A surface that mixes exposed hydrophobic side chains, glycines and scattered charges poses an awkward problem: a binder must cover the greasy and flat patches without leaving a buried charge unpaired. Here that surface belongs to a histidine phosphatase family protein from Kordiimonadaceae.

Target sequence: MKTLYFLRHAKSDWSDFSAPDYQRPLNDRGRRACLKIGRAMSRLSIEPQMVLCSTAVRAEETLDRVMEAGGLDWQVTPENGLYGAGAGRILSLVRQQPDSLNSLMLVGHNPGFQDLVIGLSGGESDAGMLDRVMRKLPTGAFAEITFDVPTFREIGLGDGTLTRFIKPKDKTMV

Starting minibinder: MKKKKKKSSDEEERKEEKEEYLEFIDKEKKILRKVYKKNNGGDLEIVRILYIFLIIMEEILLREA

Backbone model:
């Protein structure tokens, strides 16, 4: 069984249009959301064997703050290919991961993350949960998808089961 | 150091066409989500299948043939 986790970066600051997009940081709401996200990851015992993180400042800051808030010690690999990546490119990166890994977290951006979560989720996924993802995968949202396959290369579209979808505004994210 | 411009120009043109196709695919996915929302969900399985098709096209475009 393979498990994918998707974490969309937390809410970012749009107040400085002169700065490069790549360097755009989190805003105050985004930083507070990271506390909730980190505590939730700890409470739910989310333990990815590897984290691939977009190299955008807002993605790296999200991950750093989430790990600090939850007391988490995940193995992190910076992955520039996640910055602005579409769903197909993200899936290609996932399929290249070592077979020795059983769980992988991606930290990155929409629309690629929303698109791929929708595309990977199969008919065994809860219809209400998938409907919520179809409508919106907001900043700071977290999704968990499981696959009954022995390798990441065998992960196919429609093959996954969406098992979790939570976001910072959820009252139950504790 | 000088390189042949004609070959470099052909590569830039091919890259531009690929980027245009990727933008088209992204636009189609956005439209699909908007239609889904406006029609109170609609048929989730049909929309999901269309998403899968668009992702397959994107994956093909990202491969070098």
């Amino acid at each position: 069984m393979k498990t994918l986790y998707f974490l969309r970066h937390a809410k970012s600051d749009w107040s400085d249009f002169s700065a490069p997009d790549y360097q755009r940081p989190l805003n105050d709401r985004g930083r507070r959301a990271c506390l909730k996200i980190g505590r939730a990851m700890s409470r739910l015992s989310i333990e990815p064997q590897m984290v691939l993180c977009s190299t955008a400042v807002r993605a790296e800051e999200t991950l750093d703050r989430v790990m600090e808030a939850g007391g988490l010690d995940w193995q992190v690999t910076p992955e520039n290919g996640l910055y602005g990546a579409g769903a197909g490119r993200i899936l290609s990166l996932v399929r290249q991961q070592p077979d020795s890994l059983n769980s992988l977290m991606l930290v990155g951006h929409n629309p690629g993350f929303q698109d791929l979560v929708i595309g990977l989720s199969g008919g065994e996924s809860d219809a209400g949960m998938l409907d919520r993802v179809m409508r919106k995968l907001p900043t700071g949202a977290f999704a968990e998808i499981t696959f009954d396959v022995p390798t990441f290369r065998e992960i196919g579209l429609g093959d996954g089961t969406l098992t979790r979808f939570i976001k910072p505004k959820d009252k139950t994210m504790v | 150091m000088k390189k042949k411009k004609k070959k470099s120009s052909d590569e830039e043109e091919r890259k531009e066409e690929k980027e245009e196709y990727l933008e088209f695919i992204d636009k189609e996915k956005k439209i699909l989500r908007k239609v889904y929302k406006k029609n109170n969900g609609g048929d989730l399985e049909i929309v999901r299948i269309l998403y899968i098709f668009l992702i397959i096209m994107e994956e093909i475009l990202l491969r070098e043939a």

All structures are computed, and every verdict on binding is a prediction drawn from them, not a measurement. The binder has two helices and 65 residues, so any higher residue number belongs to the target. Each mutant is built on the best design so far, the incumbent.

## Position 59

The first substitution is E to R at position 59, in helix 2. The starting design has no reliable placement on the target, so the glutamate's partners are unknown. When this is modeled, the complex is destabilized, and the start remains the incumbent. The mutant cannot be placed either, leaving no structural explanation.

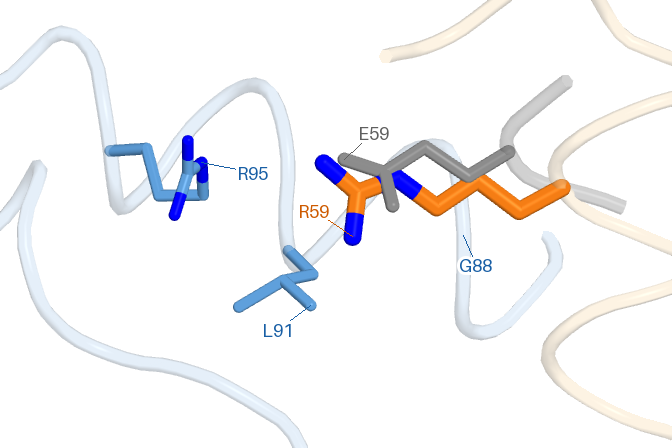
E to R at position 59, with the old side chain gray, the new one orange, and target G88, L91 and R95 blue. Here and below, any dashes link polar atoms that lie close in one sampled model; some don't hold up in repeat predictions, and the text doesn't count them.

## Positions 51 and 56

Helix 2 takes Y to F at position 51 and I to E at position 56, neither with known contacts. This mutant is predicted to bind more tightly and becomes the incumbent. A defined interface appears, with F51 against target D115 and I118, and E56 against L157. Shedding a hydroxyl may make the ring easier to bury, but either substitution could be responsible.

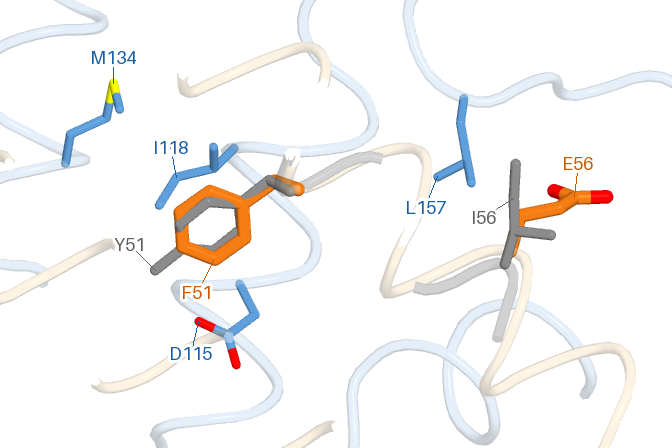
Y to F at position 51 and I to E at position 56, with target D115, I118, M134 and L157.

## Positions 36 and 51

Y to H at position 36, in helix 1, accompanies F to S at position 51. The tyrosine hydrogen-bonds to target D131 and lies against M134 and R135, while the phenylalanine covers D115 and I118. The change hurts predicted binding and is dropped. The binder's placement becomes uncertain, plausibly because both replacements offer less packing surface.

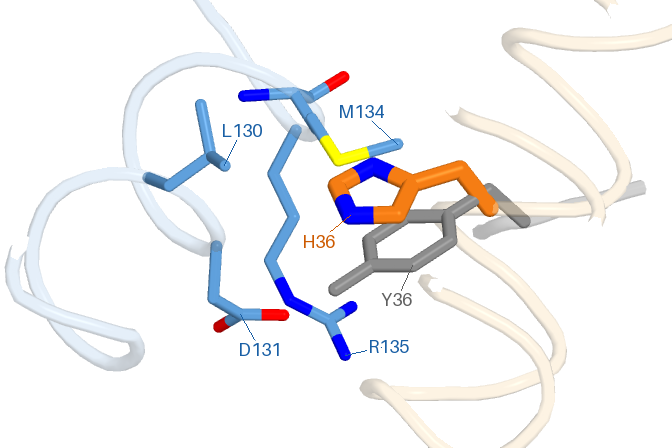
Y to H at position 36, overlaid on the earlier pose, with target L130, D131, M134 and R135.

## Positions 52 and 55

I to L at position 52 and I to H at position 55 alter helix 2, where I52 meets target G119 and L157, and I55 meets A87, L116 and L157. In the model, the complex is strongly destabilized. No dependable arrangement emerges. Polar histidine probably suits this greasy patch poorly, though leucine's different branching may also matter.

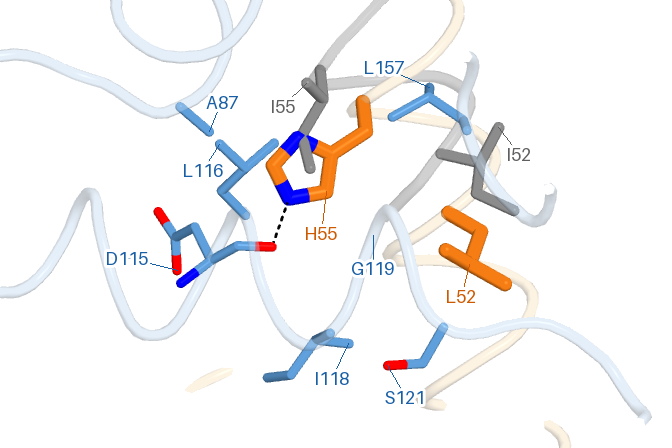
I to H at position 55 and I to L at position 52, with target A87, L116, G119 and L157.

## Position 59

E to L at position 59 replaces a glutamate that now touches target G88 and forms a salt bridge with R95. The mutant is expected to bind more tightly than the incumbent and replaces it. L59 rests on G88 and L91, while binder E58 loses contact with G86. Hydrophobic packing apparently outweighs an exposed salt bridge, and the earlier arginine may have been repelled by R95.

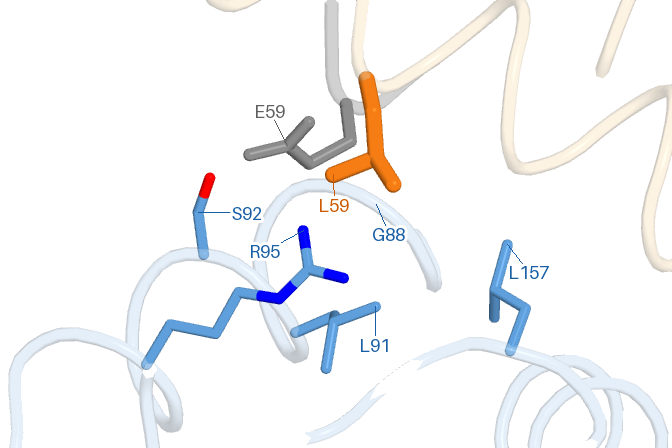
E to L at position 59, with target G88, L91 and R95.

## Positions 36 and 58

Y to Q at position 36 removes the ring from target D131, M134 and R135. E to Q at position 58 neutralizes a helix 2 residue that hydrogen-bonds to the G88 backbone. Together they badly hurt computed binding. The binder no longer docks convincingly, and the damage could come from either site.

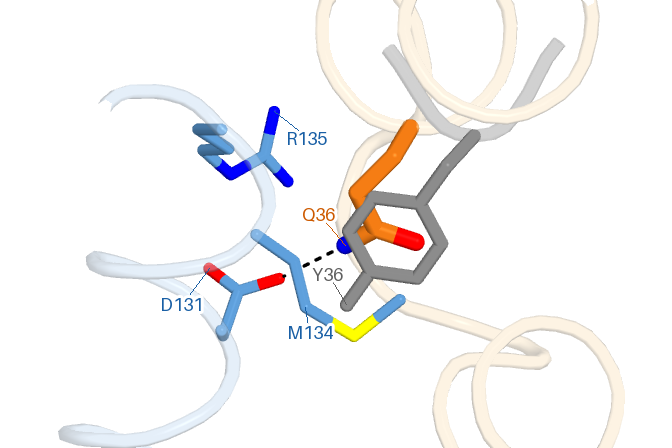
Y to Q at position 36, with target D131, M134 and R135.

## Position 45

E to K at position 45 reverses a helix 2 charge that has no lasting target contact. Once modeled, the complex is destabilized. The lysine finds no partner either, so contacts do not explain the loss.

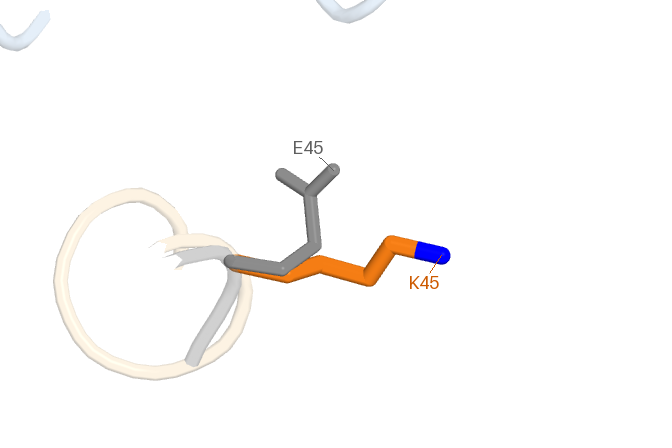
E to K at position 45, with no target residue close enough to draw.

## Positions 18 and 28

K to A at position 18 and E to L at position 28 change helix 1 residues that do not engage the target. The mutant is predicted to bind more tightly, and both substitutions carry forward. Neither new residue joins the interface. Both favor helices and might steady the binder, but that is conjecture.

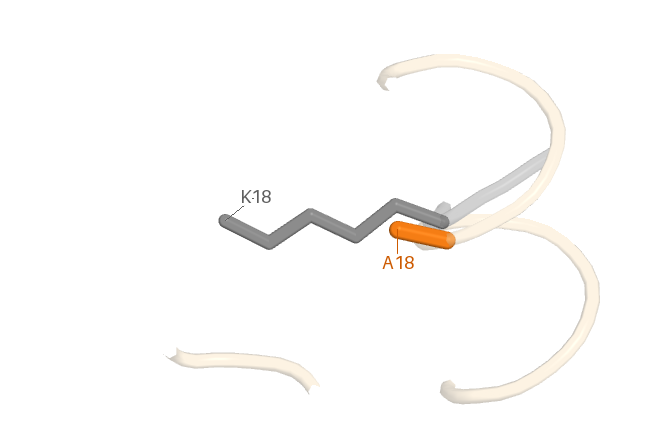
K to A at position 18, with no target residue close enough to draw.

## Position 40

N to G at position 40 trims a loop residue that hydrogen-bonds to target R135 through both backbone and side chain. The change is about neutral for predicted binding, so the incumbent stays. Glycine only grazes R135, suggesting that those bonds bring little net benefit.

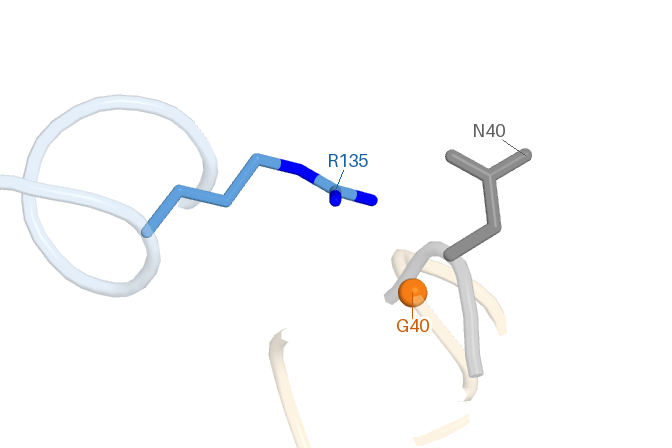
N to G at position 40, with target R135.

## Positions 58 and 62

E to Q at position 58 comes with L to F at position 62. Near the end of helix 2, E58 bonds to the target's G88 backbone and L62 leans on G88 and R89. When the pair is modeled, the complex is greatly destabilized. Q58 disengages, F62 merely brushes R89, and binder Y36 loses its packing against R135. The backbone may prefer a charged acceptor, or the ring may fit poorly.

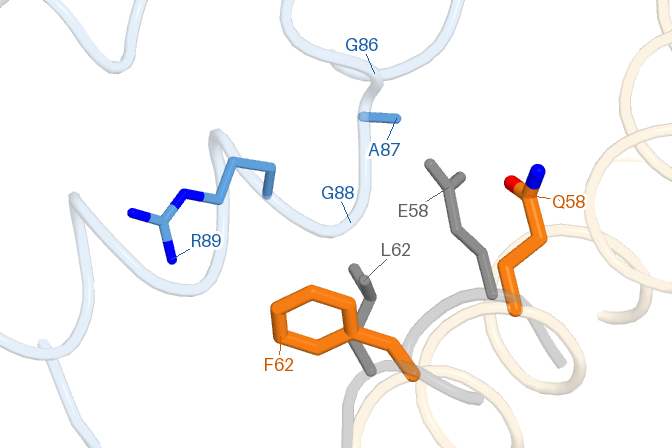
L to F at position 62 and E to Q at position 58, with target G86, A87, G88 and R89.

## Positions 36 and 51

Y to G at position 36 and F to E at position 51 replace the rings covering target D131, M134 and R135, and D115 and I118, respectively. The mutant is computed to bind far less tightly than the incumbent. Its position on the target is unresolved. Glycine leaves nothing to pack, and glutamate probably repels D115.

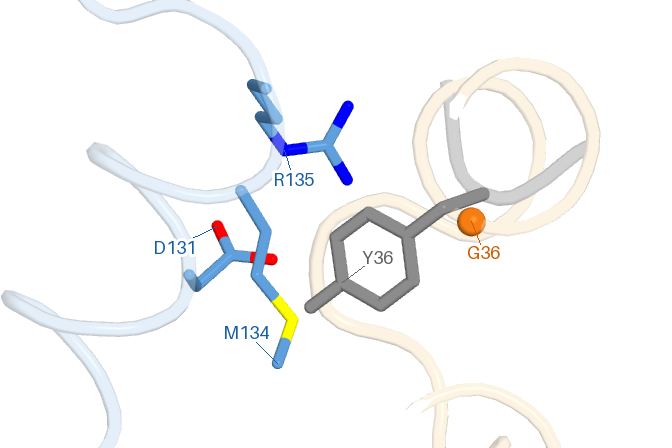
Y to G at position 36, overlaid on the earlier pose, with target D131, M134 and R135.

## Positions 52 and 58

I to V at position 52 shortens the side chain on target G119 and L157, while E to L at position 58 removes the G88 backbone's partner. This severely hurts predicted binding. No trustworthy docking remains, perhaps because valine reaches less far and leucine's side chain cannot accept a hydrogen bond.

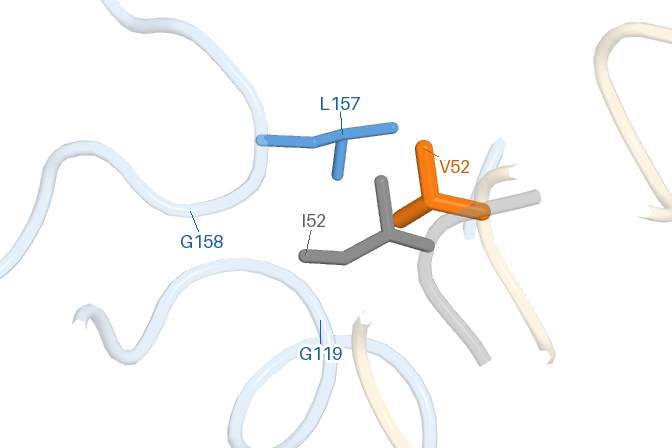
I to V at position 52, overlaid on the earlier pose, with target G119, L157 and G158.

## Positions 51 and 62

F to H at position 51 and L to T at position 62 put polar groups where F51 meets target D115 and I118, and L62 meets G88 and R89. The modeled complex is destabilized. H51 keeps the packing and hydrogen-bonds to D115, and binder E58 gains a bond to the A87 backbone. However, T62 scarcely reaches the target and Y36 slips off R135. The new bonds seemingly fail to repay the lost packing.

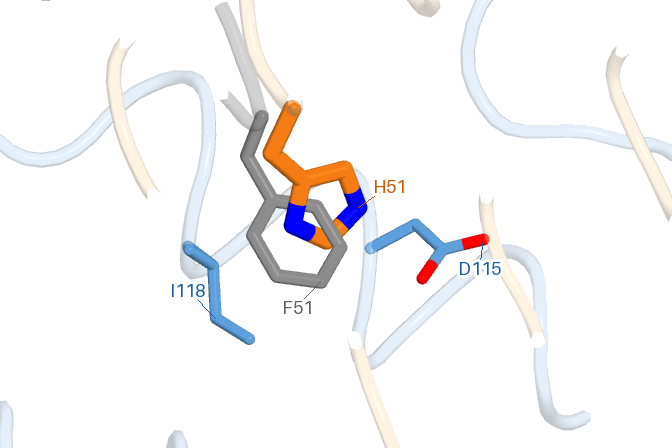
F to H at position 51, with target D115 and I118.

## Positions 36 and 64

Y to E at position 36 replaces the ring on target D131, M134 and R135, and E to F at position 64 changes an unengaged residue at the end of helix 2. The mutant is expected to bind much less tightly. It has no clear binding geometry. A carboxylate beside D131 is the likelier culprit, although it is not tested alone.

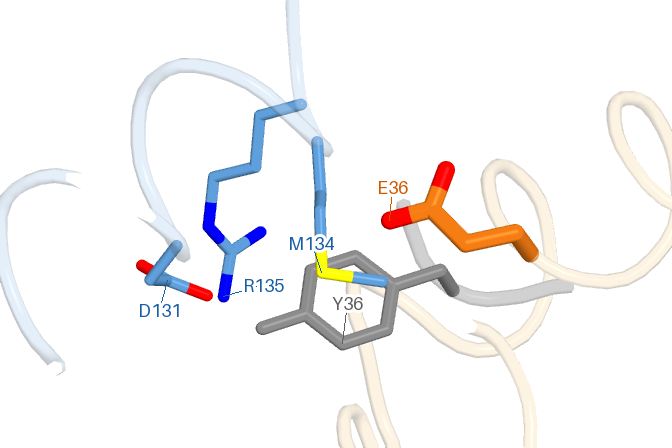
Y to E at position 36, with target D131, M134 and R135.

## Positions 33 and 64

R to Y at position 33, in helix 1, removes a salt bridge to target D115, while E to G at position 64 involves no steady contact. The pair is roughly neutral for computed binding and is not kept. Y33 hydrogen-bonds to D115 and lies against Q114, I118 and M134. Those gains may be offset as binder D26 nears the like-charged D115, Y36 loses R135, and L44 loses M134.

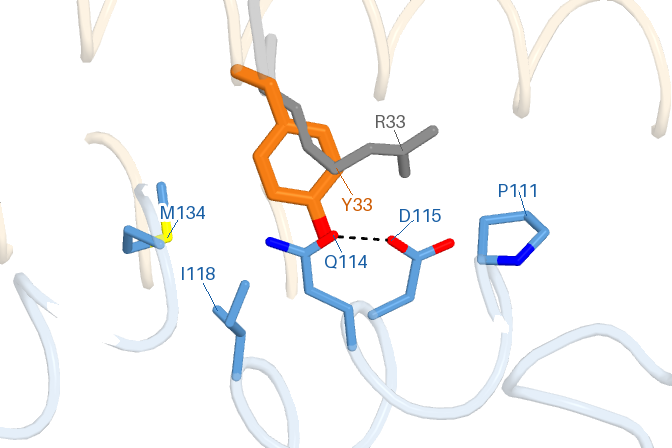
R to Y at position 33, with target Q114, D115, I118 and M134.

## Positions 40 and 64

N to Y at position 40 enlarges the loop residue bonded to target R135, alongside E to Q at position 64, off the interface. When these are modeled, the complex is destabilized. Y40 keeps only the backbone bond, and Q64 stays unengaged. Since glycine also lacks the side-chain bond yet is tolerated, tyrosine's bulk or the lost charge at 64 is a likelier cause.

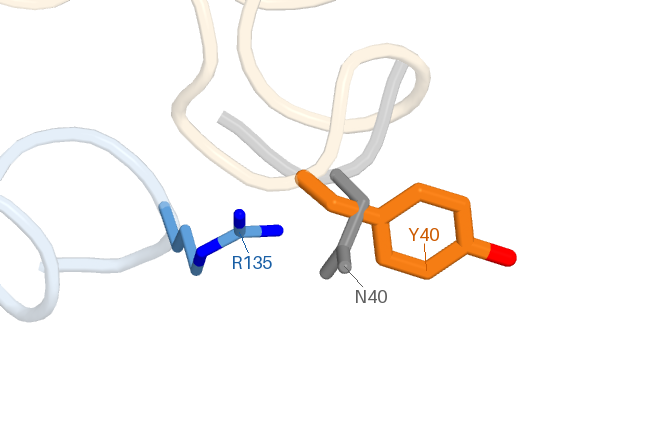
N to Y at position 40, with target R135.

## Positions 40 and 49

N to G at position 40 again removes a side chain bonded to target R135, now with I to N at position 49, a helix 2 residue without steady target contact. The change helps predicted binding, and both substitutions are kept. G40 holds the backbone bond to R135, and N49 stays off the target. Glycine alone is neutral on the same incumbent, which points to N49 or the combination, though the contacts do not show why.

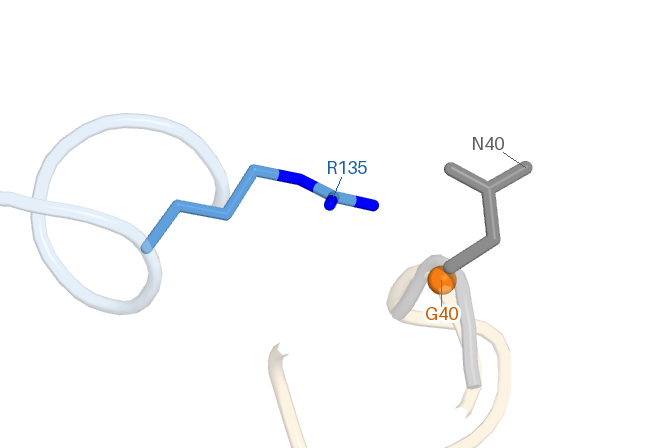
N to G at position 40, with target R135.

## What the target wants

This last mutant is the best overall, with predicted binding far better than the start's and a confidently modeled interface. It carries A18, L28, G40, N49, F51, E56 and L59.

Final sequence: MKKKKKKSSDEEERKEEAEEYLEFIDKLKKILRKVYKKNGGGDLEIVRNLFIFLIEMELILLREA

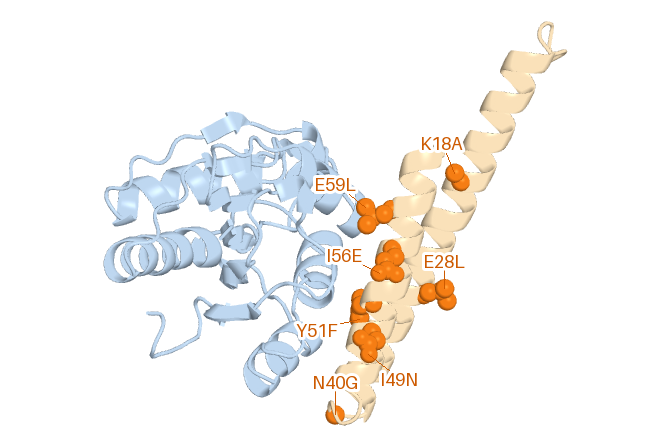
The final complex, with the target pale blue, the binder pale orange, and side chains that differ from the start as orange spheres.

The predictions favor a hydrophobic stripe along binder helix 2: F51 on target D115 and I118, I52 and I55 around L157, and leucines at 59 and 62 over G88. L44 and V47 extend it to M134. Polar residues border the stripe, with E58 and R48 bonding to the target backbone at G88 and S121, and E56 lying against L157.

On helix 1 they favor tyrosine at 36, which both packs and bonds to target D131. K29 and R33 pair with D115, although tyrosine appears tolerable at 33. In the loop, glycine at 40 suffices for a backbone bond to R135.

The models disfavor arginine at 59 and lysine at 45. They also disfavor every mutant that replaces Y36, F51, I52, I55, E58 or L62, though that evidence comes entirely from paired substitutions. Trading packing for extra polar bonds looks unrewarding here, and positions outside the interface still deserve attention because they too shift predicted binding.